The target is a molybdopterin-dependent oxidoreductase from Dyella.

Target sequence: MSASMLADMPHVDVTAAAHDESPSTWRGVSLVDVLLRAGVALDKPLRGRDLALFVRVTASDRYQVVFALSDLDPTLGHSQVLLVDQRNGKPLDKDGPYRLLVPGDKRPARWVRNVAFIDVVDGAAPASP

Starting minibinder: QPPSENVLYIRFIYPGPDGRPPLQLLLGIDADTGEATYYIYDADRPPPEYEEVSREEYERRLREFEERVREAARRARR

The two are predicted to dock like this:
């Protein structure tokens, strides 16, 4: 398998700005597509227990955010979350190699820099004794 | 041991309700090449460590994990 996993995914360009900065063009892949390639069953509508799964994204400095898996499901929340590696045609430097963009958010609090881990976690409460 | 620096890790973490940690799956993506390396973490083997596995074994174990998630959800609805 010669092609890299991410290189074969559809890439998306999004123009967006963090806080009061001038807009930049960001390039990357959809988080949904990353999860699909990792084997998460987002190729079908989520059902049952899968609705209790969440995605925890962790930066190298331990900053963390979460998304319900159902927020990402195209038939439910359908939130656009990108894993970007380019800004204005150049690889990310200080914020990279990967950053999250969540263009639909009002504030860039979930635009995680220096993404190190993407965890798929069962959010269901333990059964009572 | 997973590759260091410039690797994005995707982990499946499923806390087991039965007193044993679930089998953990780890996918490491090299940021420079985009190539994937597949790992399973087995906490029952001393010393516990990530074991690199084939893509096929990783996918088989992932399907088993997904089945455990679905079975747990069925029990919770009862």
């Amino acid at each position: 398998m010669s092609a890299s996993m991410l290189a074969d995914m559809p890439h998306v360009d999004v123009t967006a700005a963090a806080h009061d900065e001038s807009p930049s063009t960001w390039r990357g892949v959809s988080l949904v597509d990353v999860l699909l390639r990792a084997g998460v069953a987002l190729d079908k509508p989520l059902r049952g227990r899968d609705l209790a799964l969440f995605v925890r994204v962790t930066a190298s400095d331990r900053y963390q955010v979460v998304f319900a898996l159902s927020d990402l499901d195209p038939t439910l929340g359908h939130s656009q979350v990108l894993l970007v590696d380019q800004r204005n045609g150049k690889p990310l430097d200080k914020d990279g190699p990967y950053r999250l963009l969540v263009p639909g958010d009002k504030r860039p609090a979930r635009w995680v820099r220096n993404v190190a881990f993407i965890d798929v976690v069962d959010g269901a409460a333990p059964a009572s004794p | 041991q997973p590759p260091s620096e410039n690797v994005l890790y995707i982990r499946f973490i499923y806390p087991g309700p039965d007193g044993r940690p679930p089998l953990q799956l780890l996918l490491g993506i090299d940021a420079d090449t985009g190539e994937a390396t597949y790992y399973i973490y087995d906490a029952d083997r001393p010393p516990p460590e990530y074991e690199e596995v084939s893509r096929e074994e990783y996918e088989r174990r992932l399907r088993e994990f997904e089945e455990r998630v679905r079975e747990a959800a069925r029990r919770a609805r009862r």

All structures and binding effects described here are computed, and none has been measured.

How does the starting design, our first reference, respond to Ile10→Tyr + Ala73→Asp? Predicted binding is greatly reduced. Ile10, in the binder's first strand, rests against the target's Val34, Ala38 and Ile118, while Ala73, in its helix, meets the target's Arg49. The candidate has no reliable pose. Tyrosine may crowd that nonpolar patch, though either substitution could be responsible.

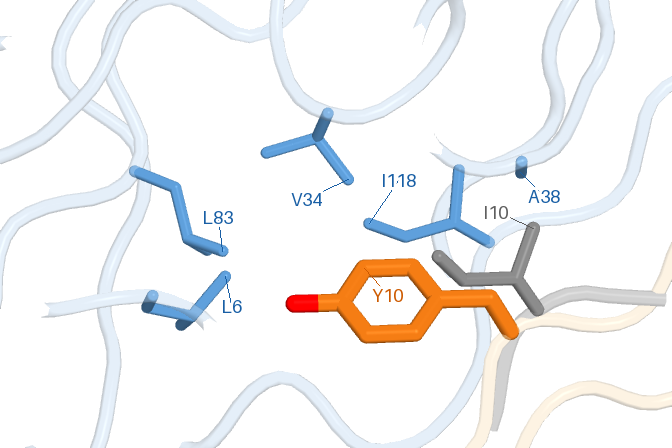
Ile10→Tyr near Val34, Ala38 and Ile118, with the old side chain gray, the new one orange and target residues blue. Here and below, any dashes link polar atoms that lie close in one sampled model; the text counts only contacts that most of the models share.

What about Leu8→Tyr + Pro15→His? Predicted affinity decreases. Leu8, also in the first strand, nestles among the target's Tyr98, Val115, Ala116 and Ile118, whereas Pro15, in a loop, only grazes the target's Asp122. The model cannot place this candidate with confidence, and the two effects cannot be separated.

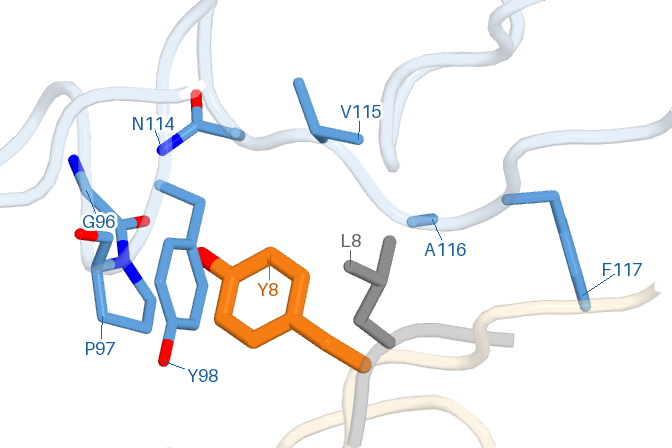
Leu8→Tyr beside the target's Tyr98, Val115 and Ala116.

What does Leu8→Trp do on its own? It is predicted to weaken binding. No dependable pose replaces leucine's nonpolar contacts, perhaps because the large, rigid ring does not fit the space.

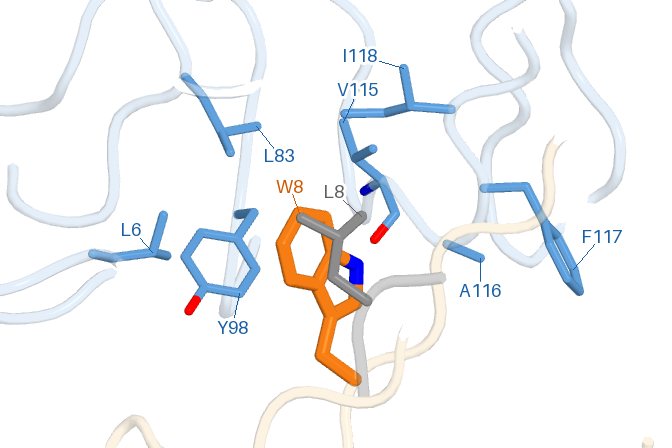
Leu8→Trp laid onto the earlier design's pose, near the target's Tyr98, Val115 and Ile118.

And a smaller side chain, with Leu8→Ala? This candidate comes out behind in the prediction, with an uncertain pose. A methyl group probably cannot reach the surfaces leucine covers. With the tryptophan result, that suggests size matters in both directions.

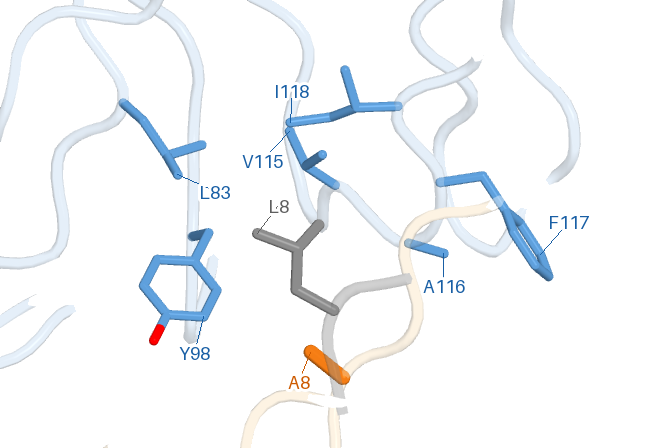
Leu8→Ala laid onto the earlier design's pose, near the target's Tyr98, Val115 and Ile118.

What follows from Ala36→Lys in the third strand? Predicted binding is essentially unchanged, so the reference stays. Alanine skims the target's Met5, while lysine hydrogen-bonds to the backbone of the target's Arg37. The pose shifts, however: Leu8 trades the target's Val115 and Ala116 for Leu83, and the binder's Tyr9 loses a backbone bond to Ala116. Gains and losses may cancel.

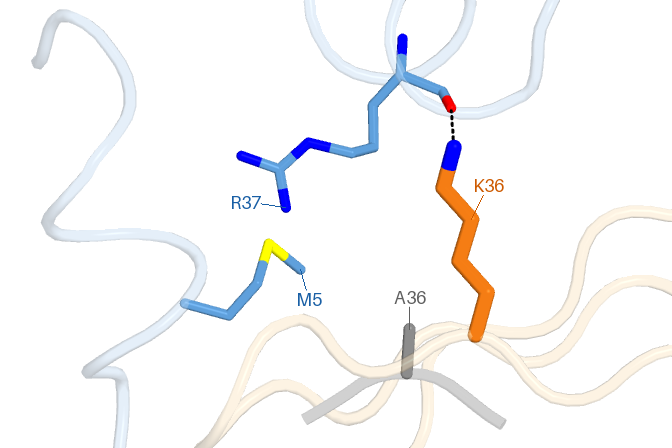
Ala36→Lys with the target's Met5 and Arg37.

How does Phe12→Gln in the first strand fare? Predicted affinity increases greatly, and this becomes the reference. Phenylalanine lies against the target's Ala38, Val40 and Val120. Glutamine keeps the Val40 contact and hydrogen-bonds to the backbone of Ala38, at the end of a helix, where carbonyls often lack partners. That bond plausibly helps, as may new packing of the binder's Tyr14 on the target's Leu53 and Val120.

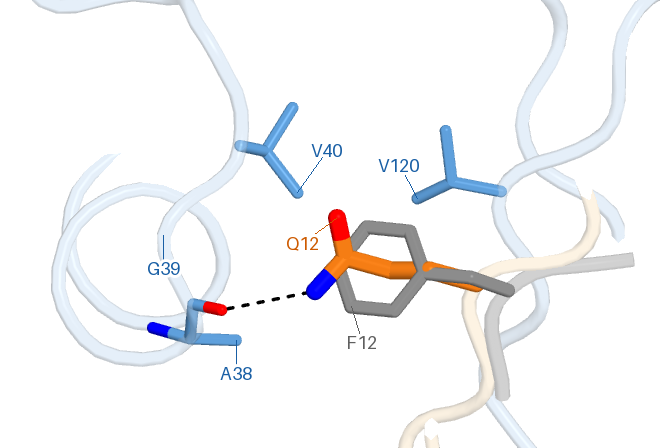
Phe12→Gln among the target's Ala38, Gly39, Val40 and Val120.

What happens with Gln1→Phe + Val69→Ala? Predicted binding is improved, and both substitutions are carried forward. Binder position 1 makes no lasting target contact before or after, and shortening Val69 in the helix removes its contact with the target's Arg49. The contacts do not explain the gain.

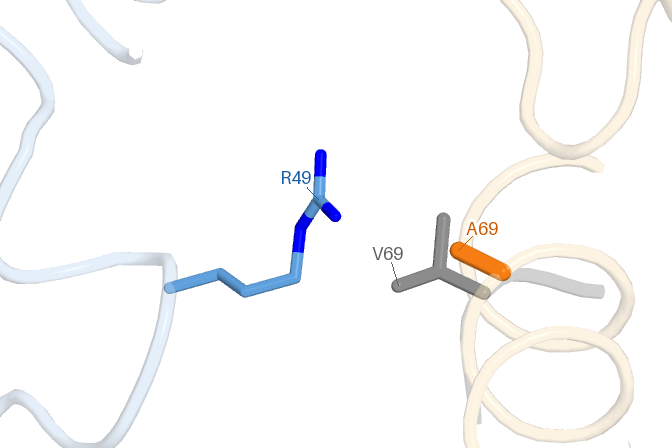
Val69→Ala near the target's Arg49.

Where does Leu8→Gln + Glu35→Asp leave the design? It is less likely to bind, by the model. Gln8 still touches the target's Tyr98, Val115 and Ile118 and adds a hydrogen bond to the backbone of Ala116. Position 35, in the third strand, stays marginal, near the target's Ser4. Placing a polar amide among nonpolar groups may cost more than the bond repays, although Asp35 could contribute.

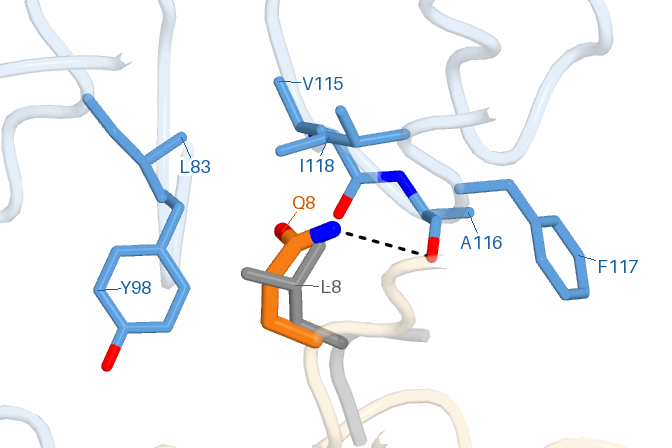
Leu8→Gln among the target's Tyr98, Val115, Ala116 and Ile118.

What is the effect of Tyr9→Glu + Leu62→Phe? The pair is predicted to weaken binding sharply. Glu9 retains tyrosine's backbone bonds to the target's Ala116 and Ile118 and its contact with Phe117. In the helix, Phe62 meets the target's Gly39 as leucine does. A carboxylate may be a poorer neighbor for Phe117 than an aromatic ring, and the binder's Arg70 now approaches the target's like-charged Lys44, but no cause is isolated.

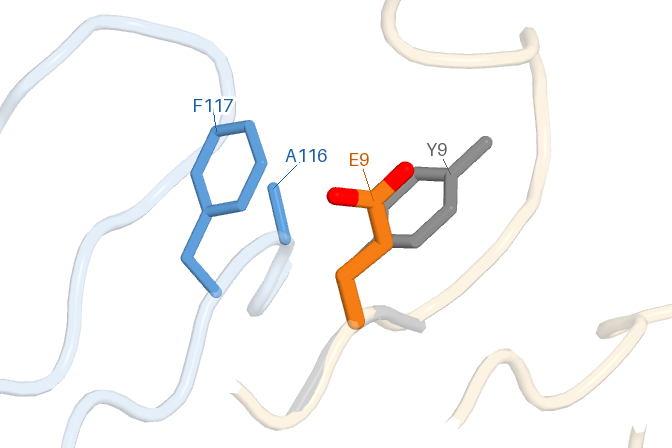
Tyr9→Glu beside the target's Ala116 and Phe117.

Does Ala31→Ser, in a binder loop, make a difference? Predicted binding stays about level, and the reference keeps alanine. Both residues sit against the target's Pro97 and Tyr98, so there seems to be room for a small hydroxyl group.

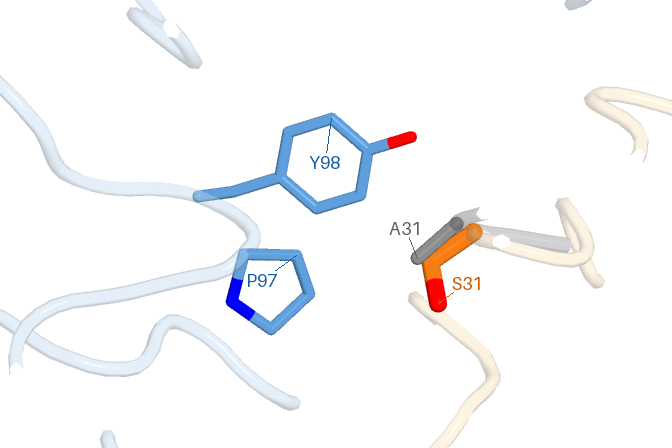
Ala31→Ser against the target's Pro97 and Tyr98.

What about Ala31→Met + Tyr58→Phe? This candidate falls far behind in the prediction. Methionine exchanges the target's Pro97 for Leu6, and the binder's Leu8 loses contact with the target's Tyr98. In the helix, removing the hydroxyl of Tyr58 eliminates its hydrogen bond to the backbone of the target's Ala38. Crowding, the missing bond or both could account for the drop.

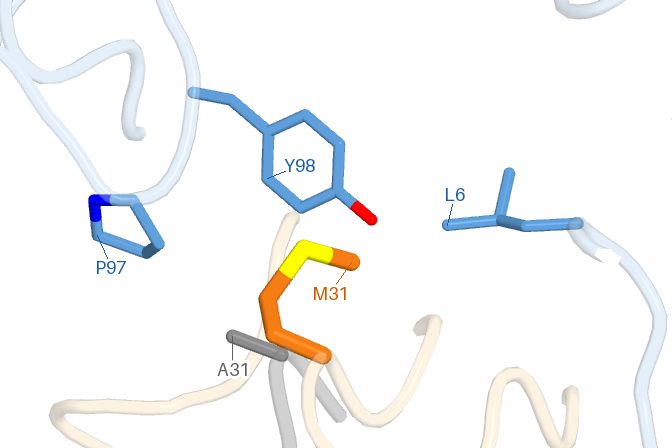
Ala31→Met near the target's Leu6, Pro97 and Tyr98.

How is a charge received, with Leu8→Lys? Predicted affinity decreases steeply, and no trustworthy pose emerges. Lysine would bring a charged tip into leucine's nonpolar surroundings, where shedding water is probably costly.

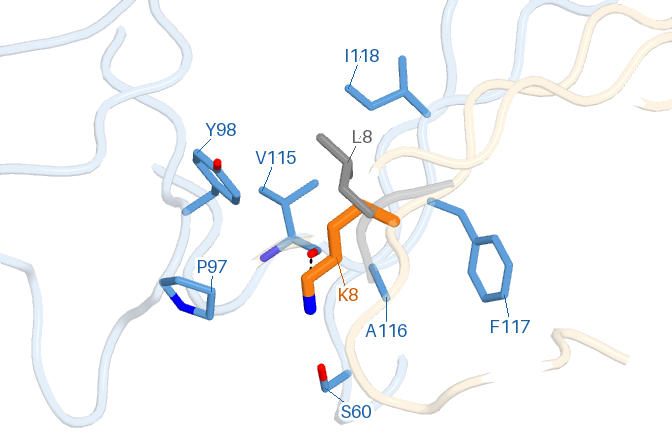
Leu8→Lys near the target's Tyr98, Val115, Ala116 and Ile118.

What comes of Gln12→Phe + Thr33→Ser? Predicted binding is much reduced. Phenylalanine touches the target's Ala38, Gly39, Val40 and Val120 but cannot form glutamine's hydrogen bond. Loop position 33 just brushes the target's Ser4 either way. Since the opposite substitution at position 12 helps on its own, losing glutamine is the likely cause, despite the broader packing.

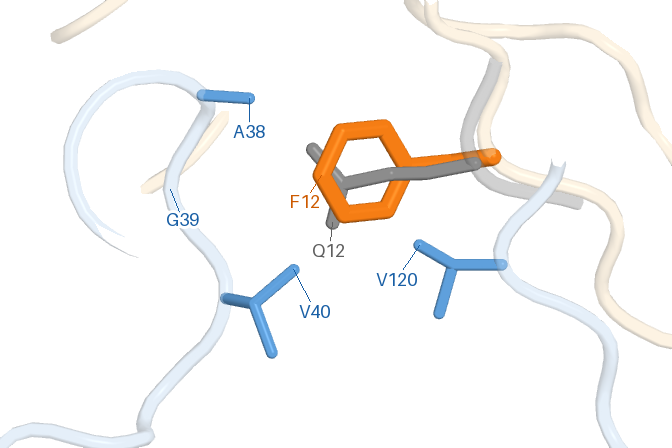
Gln12→Phe among the target's Ala38, Gly39, Val40 and Val120.

How do two threonines fare, in Leu27→Thr + Glu35→Thr? The model rates this candidate less likely to bind. Leu27, in the second strand, covers the target's Met5 and Ala38, while the shorter threonine hardly reaches Ala38. Position 35 loses only a faint contact with the target's Ser4. Lost nonpolar packing at position 27 is the more plausible explanation, though it is not tested alone.

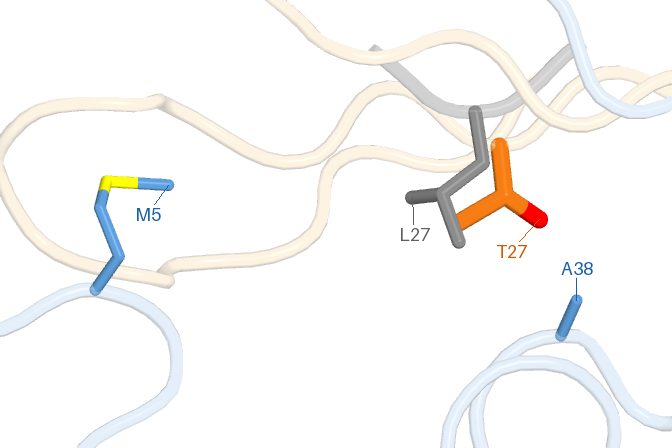
Leu27→Thr near the target's Met5 and Ala38.

And Ala31→Gly + Leu62→Lys? Predicted affinity decreases by a wide margin. Glycine gives up most of the contact with the target's Pro97 and Tyr98 and may loosen the loop. Lysine still meets the target's Gly39 but adds a charge there. The binder's Tyr14 also loses its hold on the target's Leu53 and Val120. Either substitution may be to blame.

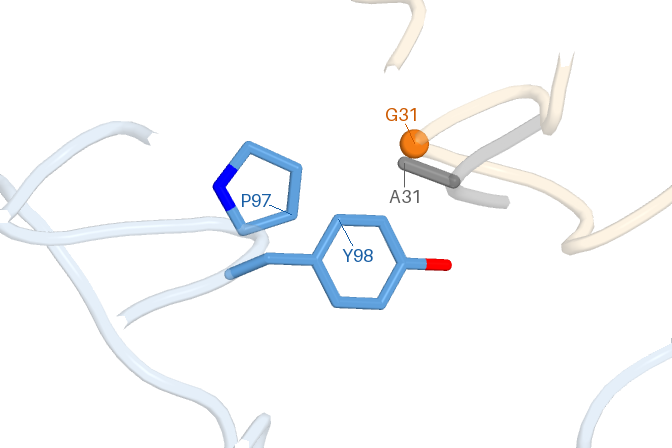
Ala31→Gly beside the target's Pro97 and Tyr98.

What does Pro2→Glu + Glu66→Arg bring? It comes out ahead in the prediction and becomes the reference. Binder position 2 has no persistent target contact in either form. In the helix, Glu66 scarcely touches the target's Gly39, whereas arginine donates a hydrogen bond to its backbone and lies against Ala41. Those contacts offer a reasonable explanation, although Glu2 may share the credit.

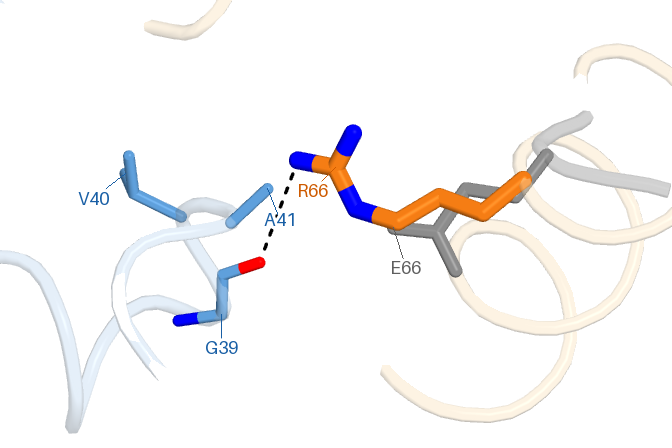
Glu66→Arg with the target's Gly39, Val40 and Ala41.

What happens with Ala31→Ser + Arg66→Gln? Predicted binding is about the same, and neither substitution is kept. Serine adds the target's Tyr98 to alanine's contact with Pro97. Glutamine loses the target's Ala41 but preserves the bond to Gly39, suggesting that a hydrogen-bond donor matters more here than a positive charge.

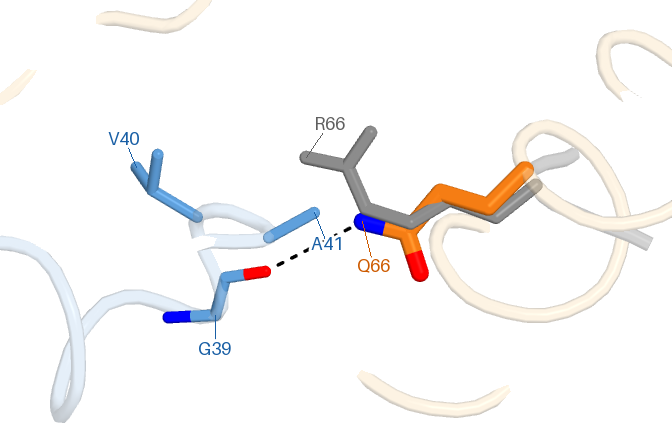
Arg66→Gln with the target's Gly39, Val40 and Ala41.

The best design overall carries Gln1→Phe + Pro2→Glu + Phe12→Gln + Glu66→Arg + Val69→Ala. Its predicted binding is greatly improved over the start, and its interface is modelled with confidence.

Final sequence: FEPSENVLYIRQIYPGPDGRPPLQLLLGIDADTGEATYYIYDADRPPPEYEEVSREEYERRLREFRERAREAARRARR

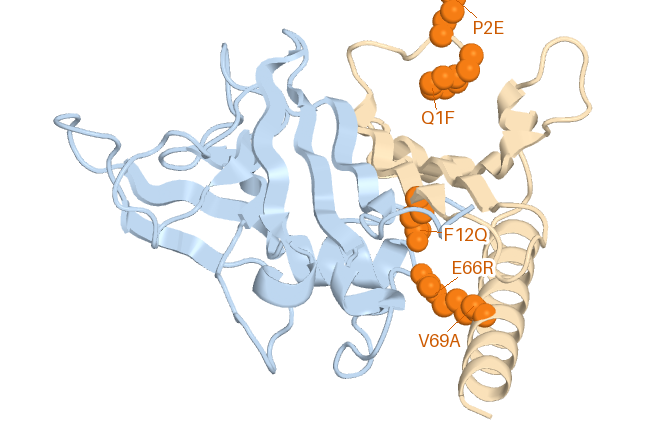
The final complex, with the target pale blue, the binder pale orange and side chains that differ from the start as orange spheres.

What, then, does this target want? The predictions favor a binder strand that pairs with its own, through backbone bonds from binder residues 9, 11 and 13 to the target's Ala116, Ile118 and Val120. Along that strand, Arg11 forms a salt bridge with the target's Asp119, and Tyr14 covers the target's Leu53 and Val120. Position 8 appears to need a medium-sized nonpolar side chain, as leucine outperforms tryptophan, alanine and lysine.

Around the target's Ala38 and Gly39, the predictions favor hydrogen-bond donors that reach the backbone. The clearest is Gln12, joined by Tyr58 and by arginine or glutamine at position 66. Binder position 31 accepts small alanine or serine. Paired substitutions give weaker grounds for keeping Tyr9, Ile10, Leu27 and Leu62. The main things to avoid are bulk, truncation or charge at position 8, and phenylalanine at position 12, where its wider packing is predicted to serve less well than a well-placed glutamine.